# Editing a nanobody against an ArsR family regulator

The target is an ArsR family transcriptional regulator from Bacilli: MNGYPDLQAIIKALADQSRLEILTTLMDGKFHTVSELAKKAKIKSHTATYHLKIMCELNWVSSYKQGRNVYYRLCSEEIANLLEHLMNISPIKKSQII

The starting nanobody, numbered sequentially along its chain: QVQLQESGGGLVQAGGSLRLSCAGSGRSISIYEMAWFRQAPGKEREFVSSISKSGSKTVYRDSVKGRFTIARDNAANAVYLQMNSLKPEDTAVYYCAAVDKPRQRFYWGQGTQVTVSS

Predicted starting complex, target first:
């Protein structure tokens, strides 16, 4: 239990439409740049960076540097599994997330 | 730390095939997830494919699925990218990378140029 946030913090972090869209994109297991993630979520790169920093602090996402570029990938199997289950009960169509 | 050297790039006609190799030295690649990235002029270096330490899990960029195959041979300390049905948009410098998860960084090779002509 060391380093894991409490349940309320997890729920609050998931309760943002843009952050959910970024997380869902990252479930593909690929390395993504900020501009790729921002484009898919239809938000500005600055906003995507803000959400990615939050998810990195929660240890949901890892950042990898390449020179001036940063790549992001999902690193928490627990959050990936949770999100997969939530998407299966959601009435929101998958095309809005993918 | 691990050192990586790519080879096998070159000029090929559209529809053709190339096989890239990535030779590891200095350390065994068996402890790393391995990946290929590529970079076209004026573009960000983009993910192409990755393969887990054991080789049991592979991931591909959507635009290359079904055309590219990543493989590893830990005994030979090497990773490969078989590229079939090549298209002009596949033209790029291809980079091999070892993923250092604890340090959240890559170890990169120097790259090999792939040019696909129409």
């Amino acid at each position: 239990m060391n380093g894991y946030p409490d349940l309320q913090a997890i729920i609050k972090a998931l309760a943002d439409q843009s952050r959910l869209e970024i997380l869902t994109t990252l479930m593909d297991g690929k390395f993504h740049t900020v501009s790729e993630l921002a484009k898919k979520a239809k938000i500005k790169s600055h906003t995507a960076t803000y959400h990615l920093k939050i998810m990195c602090e929660l240890n949901w996402v890892s950042s990898y540097k390449q020179g001036r570029n940063v790549y992001y990938r999902l690193c928490s199997e627990e959050i990936a599994n949770l999100l997969e289950h939530l998407m299966n009960i959601s009435p929101i169509k998958k095309s809005q997330i993918i | 730390q691990v050192q990586l050297q790519e080879s096998g790039g070159g000029l090929v006609q559209a529809g053709g095939s190339l096989r890239l190799s990535c030779a590891g030295s200095g350390r065994s690649i068996s402890i790393y997830e391995m990946a290929w990235f590529r970079q076209a002029p004026g573009k960000e270096r983009e993910f192409v494919s990755s393969i887990s330490k054991s080789g049991s899990k592979t991931v591909y960029r959507d635009s290359v699925k079904g055309r590219f195959t990543i493989a590893r041979d830990n005994a030979a300390n090497a990773v490969y990218l078989q590229m079939n049905s090549l298209k002009p948009e596949d033209t790029a410098v291809y980079y091999c990378a070892a993923v250092d998860k604890p340090r959240q960084r890559f170890y990169w090779g120097q790259g090999t140029q792939v040019t696909v002509s129409s």

Nothing here comes from a binding experiment; every structure and every effect is predicted.

Round 1. Which way does F106I shift affinity for the target? Result: downward, with affinity predicted to drop. The binder's F106, in CDR3, rests against three aromatic target residues, F31, Y64 and Y71. Isoleucine keeps only Y64, and although the binder's W108 picks up Y71, that apparently does not compensate. A broad, flat ring seems to span this patch better than a short, branched side chain. The starting design remains the template, the best design so far.

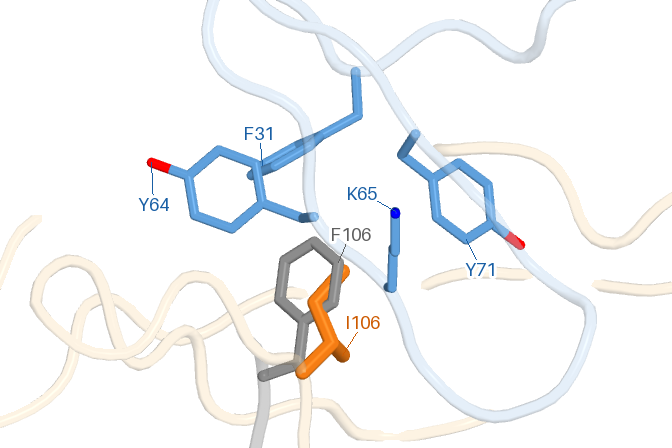
F106I beside target F31, Y64, K65 and Y71, with the old side chain in gray, the new one in orange and target residues in blue. Dashes in these pictures mark polar contacts in a single prediction; a bond that most other predictions lack is treated as absent in the text.

Round 2. Would R105Y strengthen the binder's grip? Result: no, the predicted grip is far weaker. R105 in CDR3 only grazes target Y64, yet with tyrosine there the binder has no reliable placement on the target. So faint a contact does not explain the loss; the arginine may matter to the loop's shape or charge. The edit is dropped.

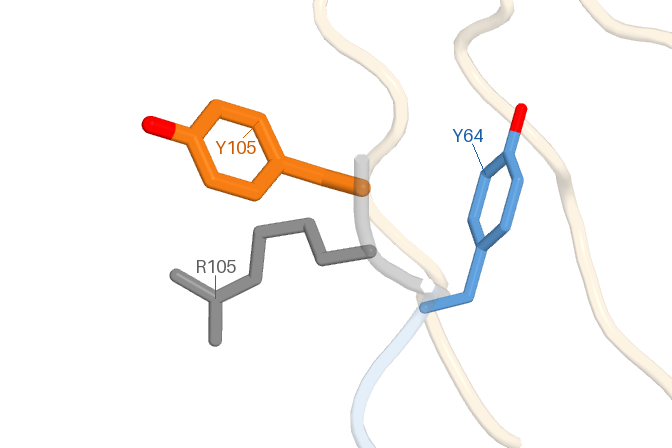
R105Y near target Y64, with the variant laid onto the template's pose.

Round 3. Does F106Y reduce the binder's affinity? Result: yes, predicted affinity falls sharply. The original ring touches target F31, Y64 and Y71, while the tyrosine variant yields no trustworthy complex. Tyrosine adds just a hydroxyl, so a plausible reading is that this snug site has no room or hydrogen-bond partner for it. F106 stays.

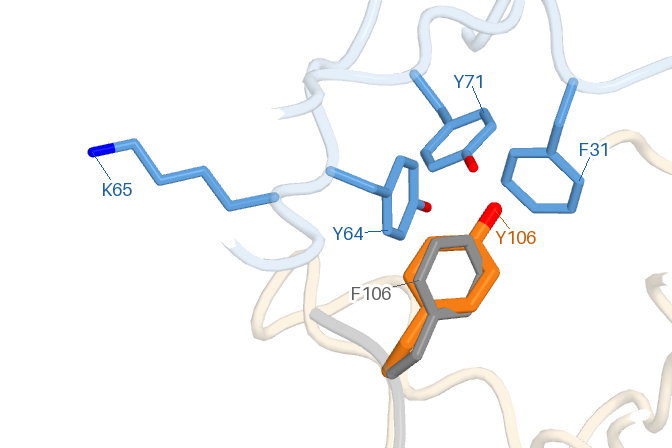
F106Y among target F31, Y64, K65 and Y71, overlaid on the template's pose.

Round 4. If we introduce F106G, should we expect the binder to improve? Result: no, expect a steep decline. Glycine removes the whole side chain that lies against target F31, Y64 and Y71, and the binder's position becomes uncertain. The edit probably leaves a hole in the interface and may also loosen CDR3, since glycine gives a backbone extra freedom. The template is unchanged.

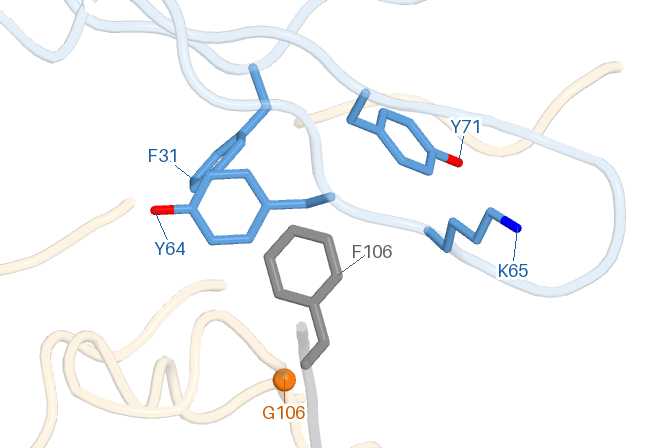
F106G with target F31, Y64, K65 and Y71, superimposed on the template's pose.

Round 5. Does E33L leave the binder better or worse off than the template? Result: far worse in predicted binding. E33 in CDR1 forms a salt bridge with R73, on a strand of the target. Leucine is of similar size but cannot pair with a positive charge, and no dependable binding arrangement emerges. The lost bridge is the likely cause, and E33 is kept.

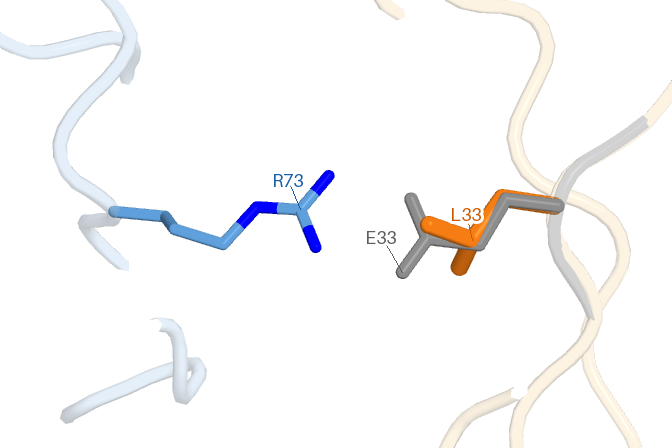
E33L near target R73, with the variant placed in the template's pose.

Round 6. Are K101W and R105W tolerated together without loss of affinity? Result: no, much of the predicted affinity is lost. Both original CDR3 residues merely brush target Y64, and with two tryptophans the model cannot settle on a complex. The large rings may crowd or reshape the loop. Neither edit can be blamed separately, though round 2 also went badly with an aromatic at 105. Both are discarded.

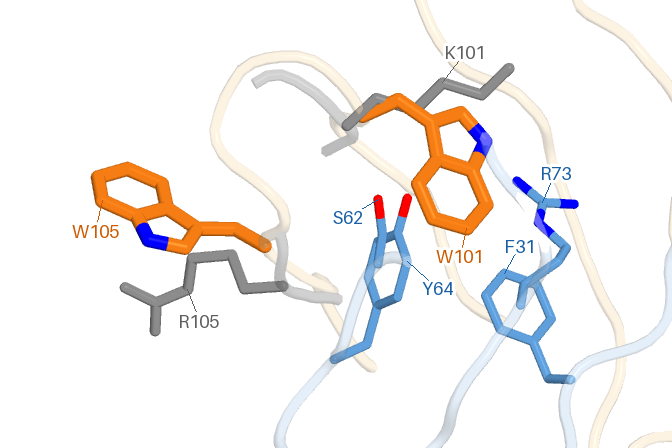
K101W and R105W with target F31, S62, Y64 and R73, laid onto the template's pose.

Round 7. In which direction do K101L and Q104H together move affinity? Result: upward; affinity likely rises. In CDR3, L101 now sits against target Y64, which the lysine hardly reached, while H104 keeps the glutamine's contacts with target S62 and Y64. Leucine offers a nonpolar surface to the tyrosine ring and removes a positive charge near target R73. Either might help, as might the histidine ring, but the edits arrive together and the credit cannot be divided. Both enter the template.

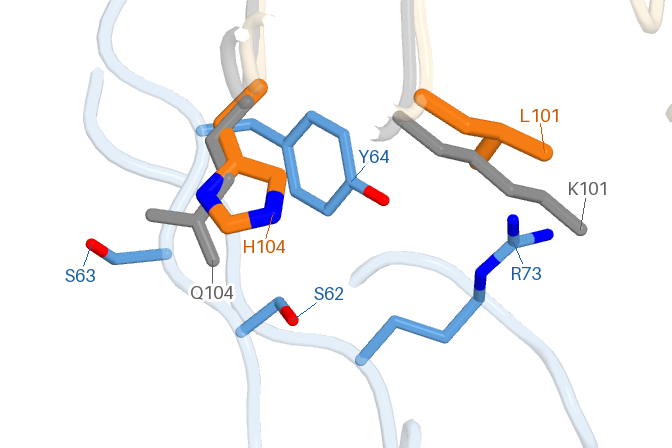
Q104H and K101L alongside target S62, S63, Y64 and R73.

Round 8. Would L101E tighten the binder's hold on the target? Result: yes, predicted binding is much stronger. Position 101 trades its contact with target Y64 for a salt bridge with target R73, the arginine that also pairs with the binder's E33. A complementary charge appears to be worth more here than a nonpolar contact. E101 is carried forward.

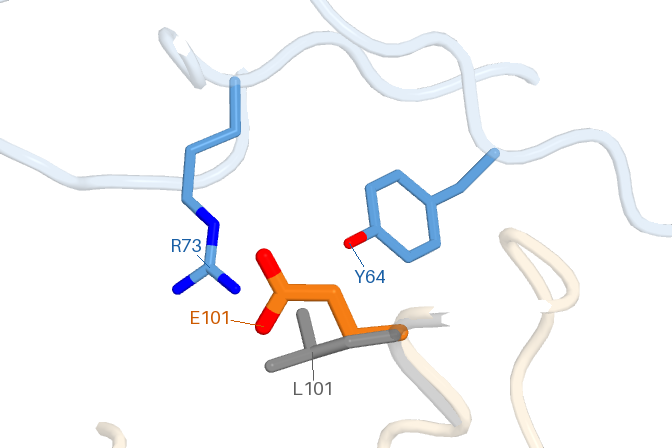
L101E next to target Y64 and R73.

Round 9. Does E101K lower affinity for the target? Result: yes, by a large predicted margin. The acid that bridges to target R73 becomes a base, and the binder can no longer be placed with confidence. Repulsion is a reasonable inference, though perhaps not the whole story, since the starting design docks with lysine here. This variant is simply that design plus Q104H, so there is no sign that histidine helps on its own. E101 stays.

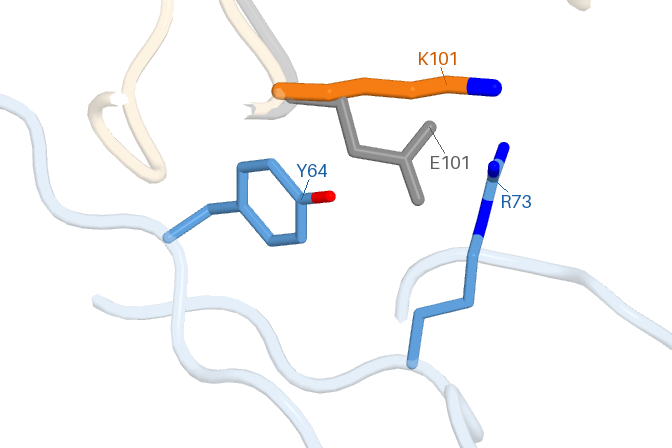
E101K next to target Y64 and R73.

Round 10. Should we expect an improvement from V99A with D100G? Result: no, expect a large decline. V99 in CDR3 nestles against target F31 and Y64, whereas its neighbour D100 only skims Y64. With both trimmed, no convincing complex forms in the prediction. Lost nonpolar contact and a floppier loop are both possible causes, and this round cannot separate them. Neither edit is kept.

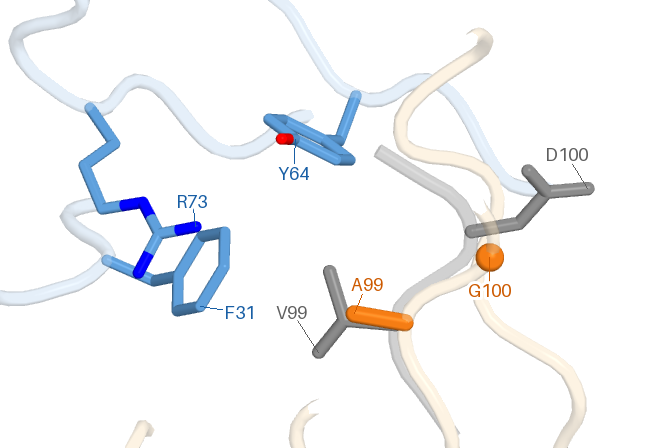
V99A and D100G with target F31, Y64 and R73, overlaid on the template's pose.

Round 11. Is binding better or worse with F106D than with the template? Result: it is predicted to be far worse. Aspartate puts a small, charged group where phenylalanine meets target F31, Y64 and Y71, and the binding mode becomes unclear. Burying a charge among aromatic rings is generally costly, and the large contact surface goes too. F106 is retained.

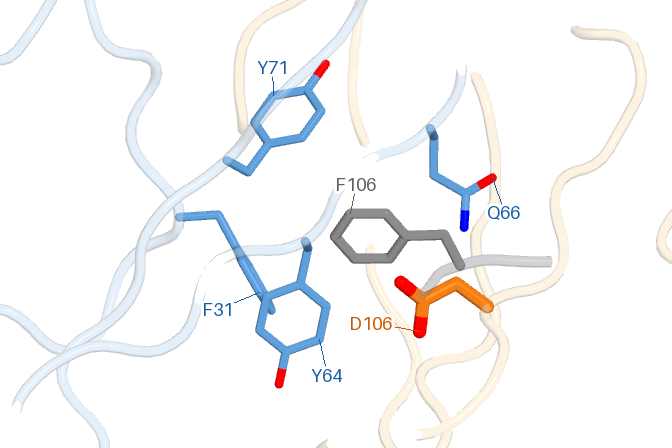
F106D among target F31, Y64, Q66 and Y71, superimposed on the template's pose.

Round 12. Is V59L tolerated without loss of affinity? Result: yes, and predicted affinity even improves. V59 in CDR2 touches K30 in a target loop. Leucine, one carbon longer, keeps that contact and also reaches target G29. Glycine leaves its backbone exposed and lysine has a long nonpolar stem, so the gain plausibly comes from a closer fit to both. L59 joins the template.

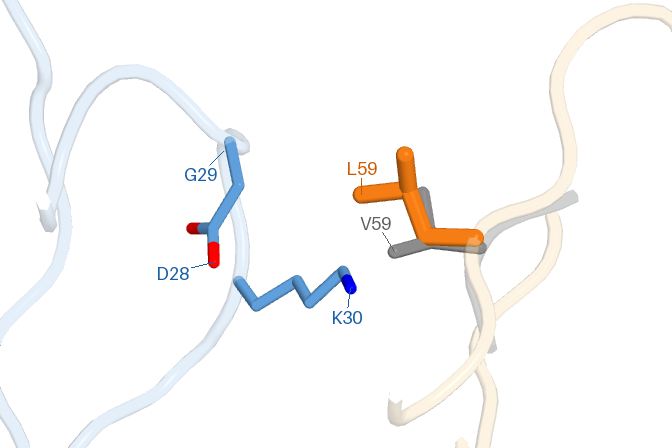
V59L against target D28, G29 and K30.

Round 13. Which way does D100Y push affinity? Result: downward; affinity likely drops. At this CDR3 position, both aspartate and tyrosine make only glancing contact with target Y64, so the larger ring buys no new interface. The contacts do not account for the decline, though the aspartate may support the loop's shape. D100 stays.

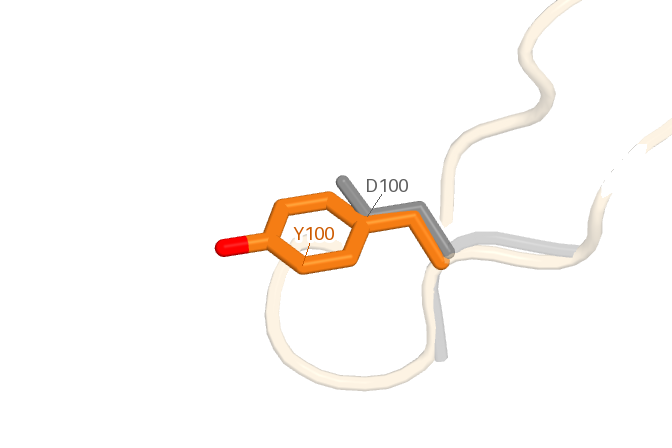
D100Y, with no target residue close enough to be drawn.

Round 14. Would E33M with V99L strengthen the grip? Result: no, the modelled grip weakens. M33 gives up the salt bridge with target R73 and leans on target F31 instead. L99 touches target F31 and Y64, as valine does, but the binder's F106 loses target Y71. Meanwhile the binder's E101 gains a bridge to R73, a pairing seen in round 8 but absent from the current template's model. That substitute may be why the outcome is milder than with E33L, although the two edits cannot be judged separately. Both are dropped.

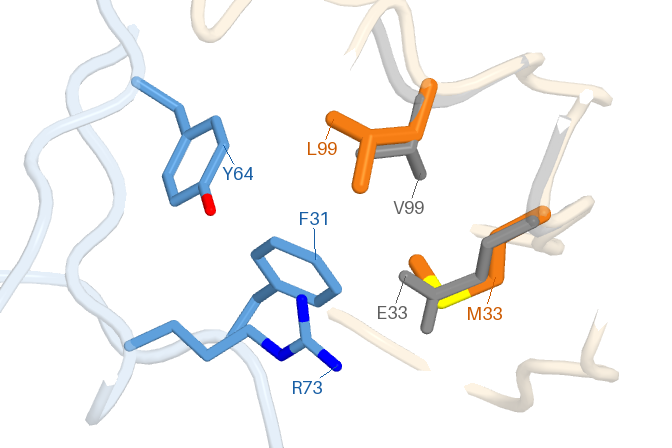
V99L and E33M with target F31, Y64 and R73.

Round 15. Does F106V cost the binder affinity? Result: yes, predicted affinity is reduced. Like isoleucine, valine holds on to target Y64 but loses F31 and Y71, and the binder's W108 again takes up Y71. This time the binder's H104 also comes away from target S62 and Y64. The phenylalanine may therefore help position the surrounding loop as well as make its own contacts. The template stands.

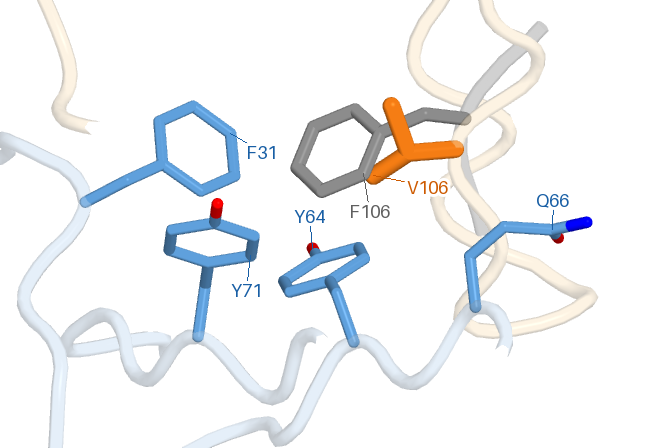
F106V beside target F31, Y64, Q66 and Y71.

Round 16. If we introduce L59Y and E101L, should the binder improve? Result: no, expect a large decline. Y59 still touches target G29 but loses K30, perhaps because a rigid ring fits this loop less closely. L101 settles against target Y64, which the glutamate only grazes in this template. Round 8 already favors glutamate over leucine, so that reversal probably contributes, while the tyrosine's share is unknown. Neither edit is adopted.

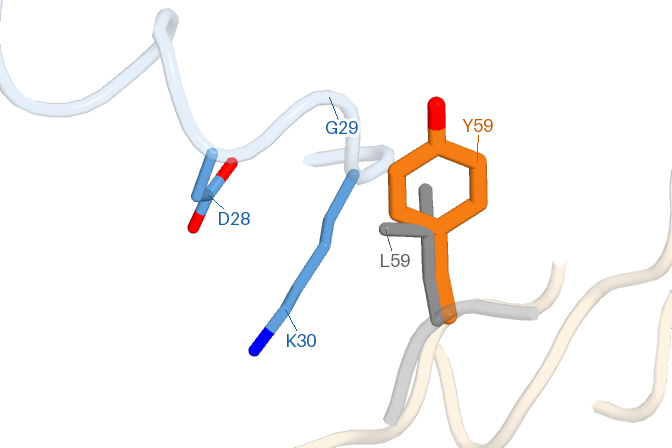
L59Y against target D28, G29 and K30.

The best design overall is the one from round 12, which carries V59L, K101E and Q104H. It is predicted to bind far better than the start, and its interface is modelled with confidence.

Its sequence is: QVQLQESGGGLVQAGGSLRLSCAGSGRSISIYEMAWFRQAPGKEREFVSSISKSGSKTLYRDSVKGRFTIARDNAANAVYLQMNSLKPEDTAVYYCAAVDEPRHRFYWGQGTQVTVSS

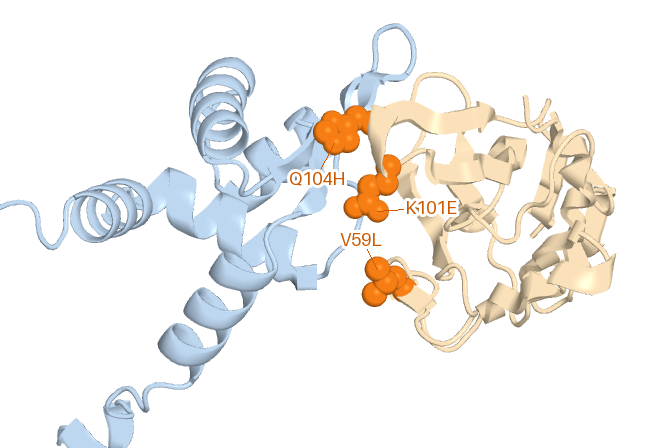
The whole final complex, with the target in pale blue, the binder in pale orange and the side chains that differ from the start as orange spheres.

So what does this target want? The predictions favor a nonpolar fit to its aromatic patch of F31, Y64 and Y71. The binder covers it with F106 and V99 from CDR3 and F37 from the framework, while H104 meets target S62 and Y64. At 106, phenylalanine beats every alternative tried: smaller nonpolar side chains lose ground, and tyrosine, glycine and aspartate lose far more.

Near target R73, the predictions favor acids. E33 supplies the salt bridge in the final model. Glutamate at 101 gives the largest predicted gain, although its own bridge appears in only some models and is missing from the final one. At target G29 and K30, a medium-sized nonpolar side chain is preferred, with leucine at 59 ahead of valine.

The framework carries much of the rest, though no round tests it. Binder F47 lies against target K30 and F31, and W108 against target Q66. Binder D62 and R61 form salt bridges with target K30 and E36, respectively. Binder E44 hydrogen-bonds to target T33 and S35, while binder R45 and Y60 make backbone hydrogen bonds to target Y71 and K30.

The predictions argue against removing the acid at 33, putting lysine at 101, or shrinking 99 and 100 together. They also discourage aromatics at 100 and 105, where even residues that scarcely contact the target prove costly to replace.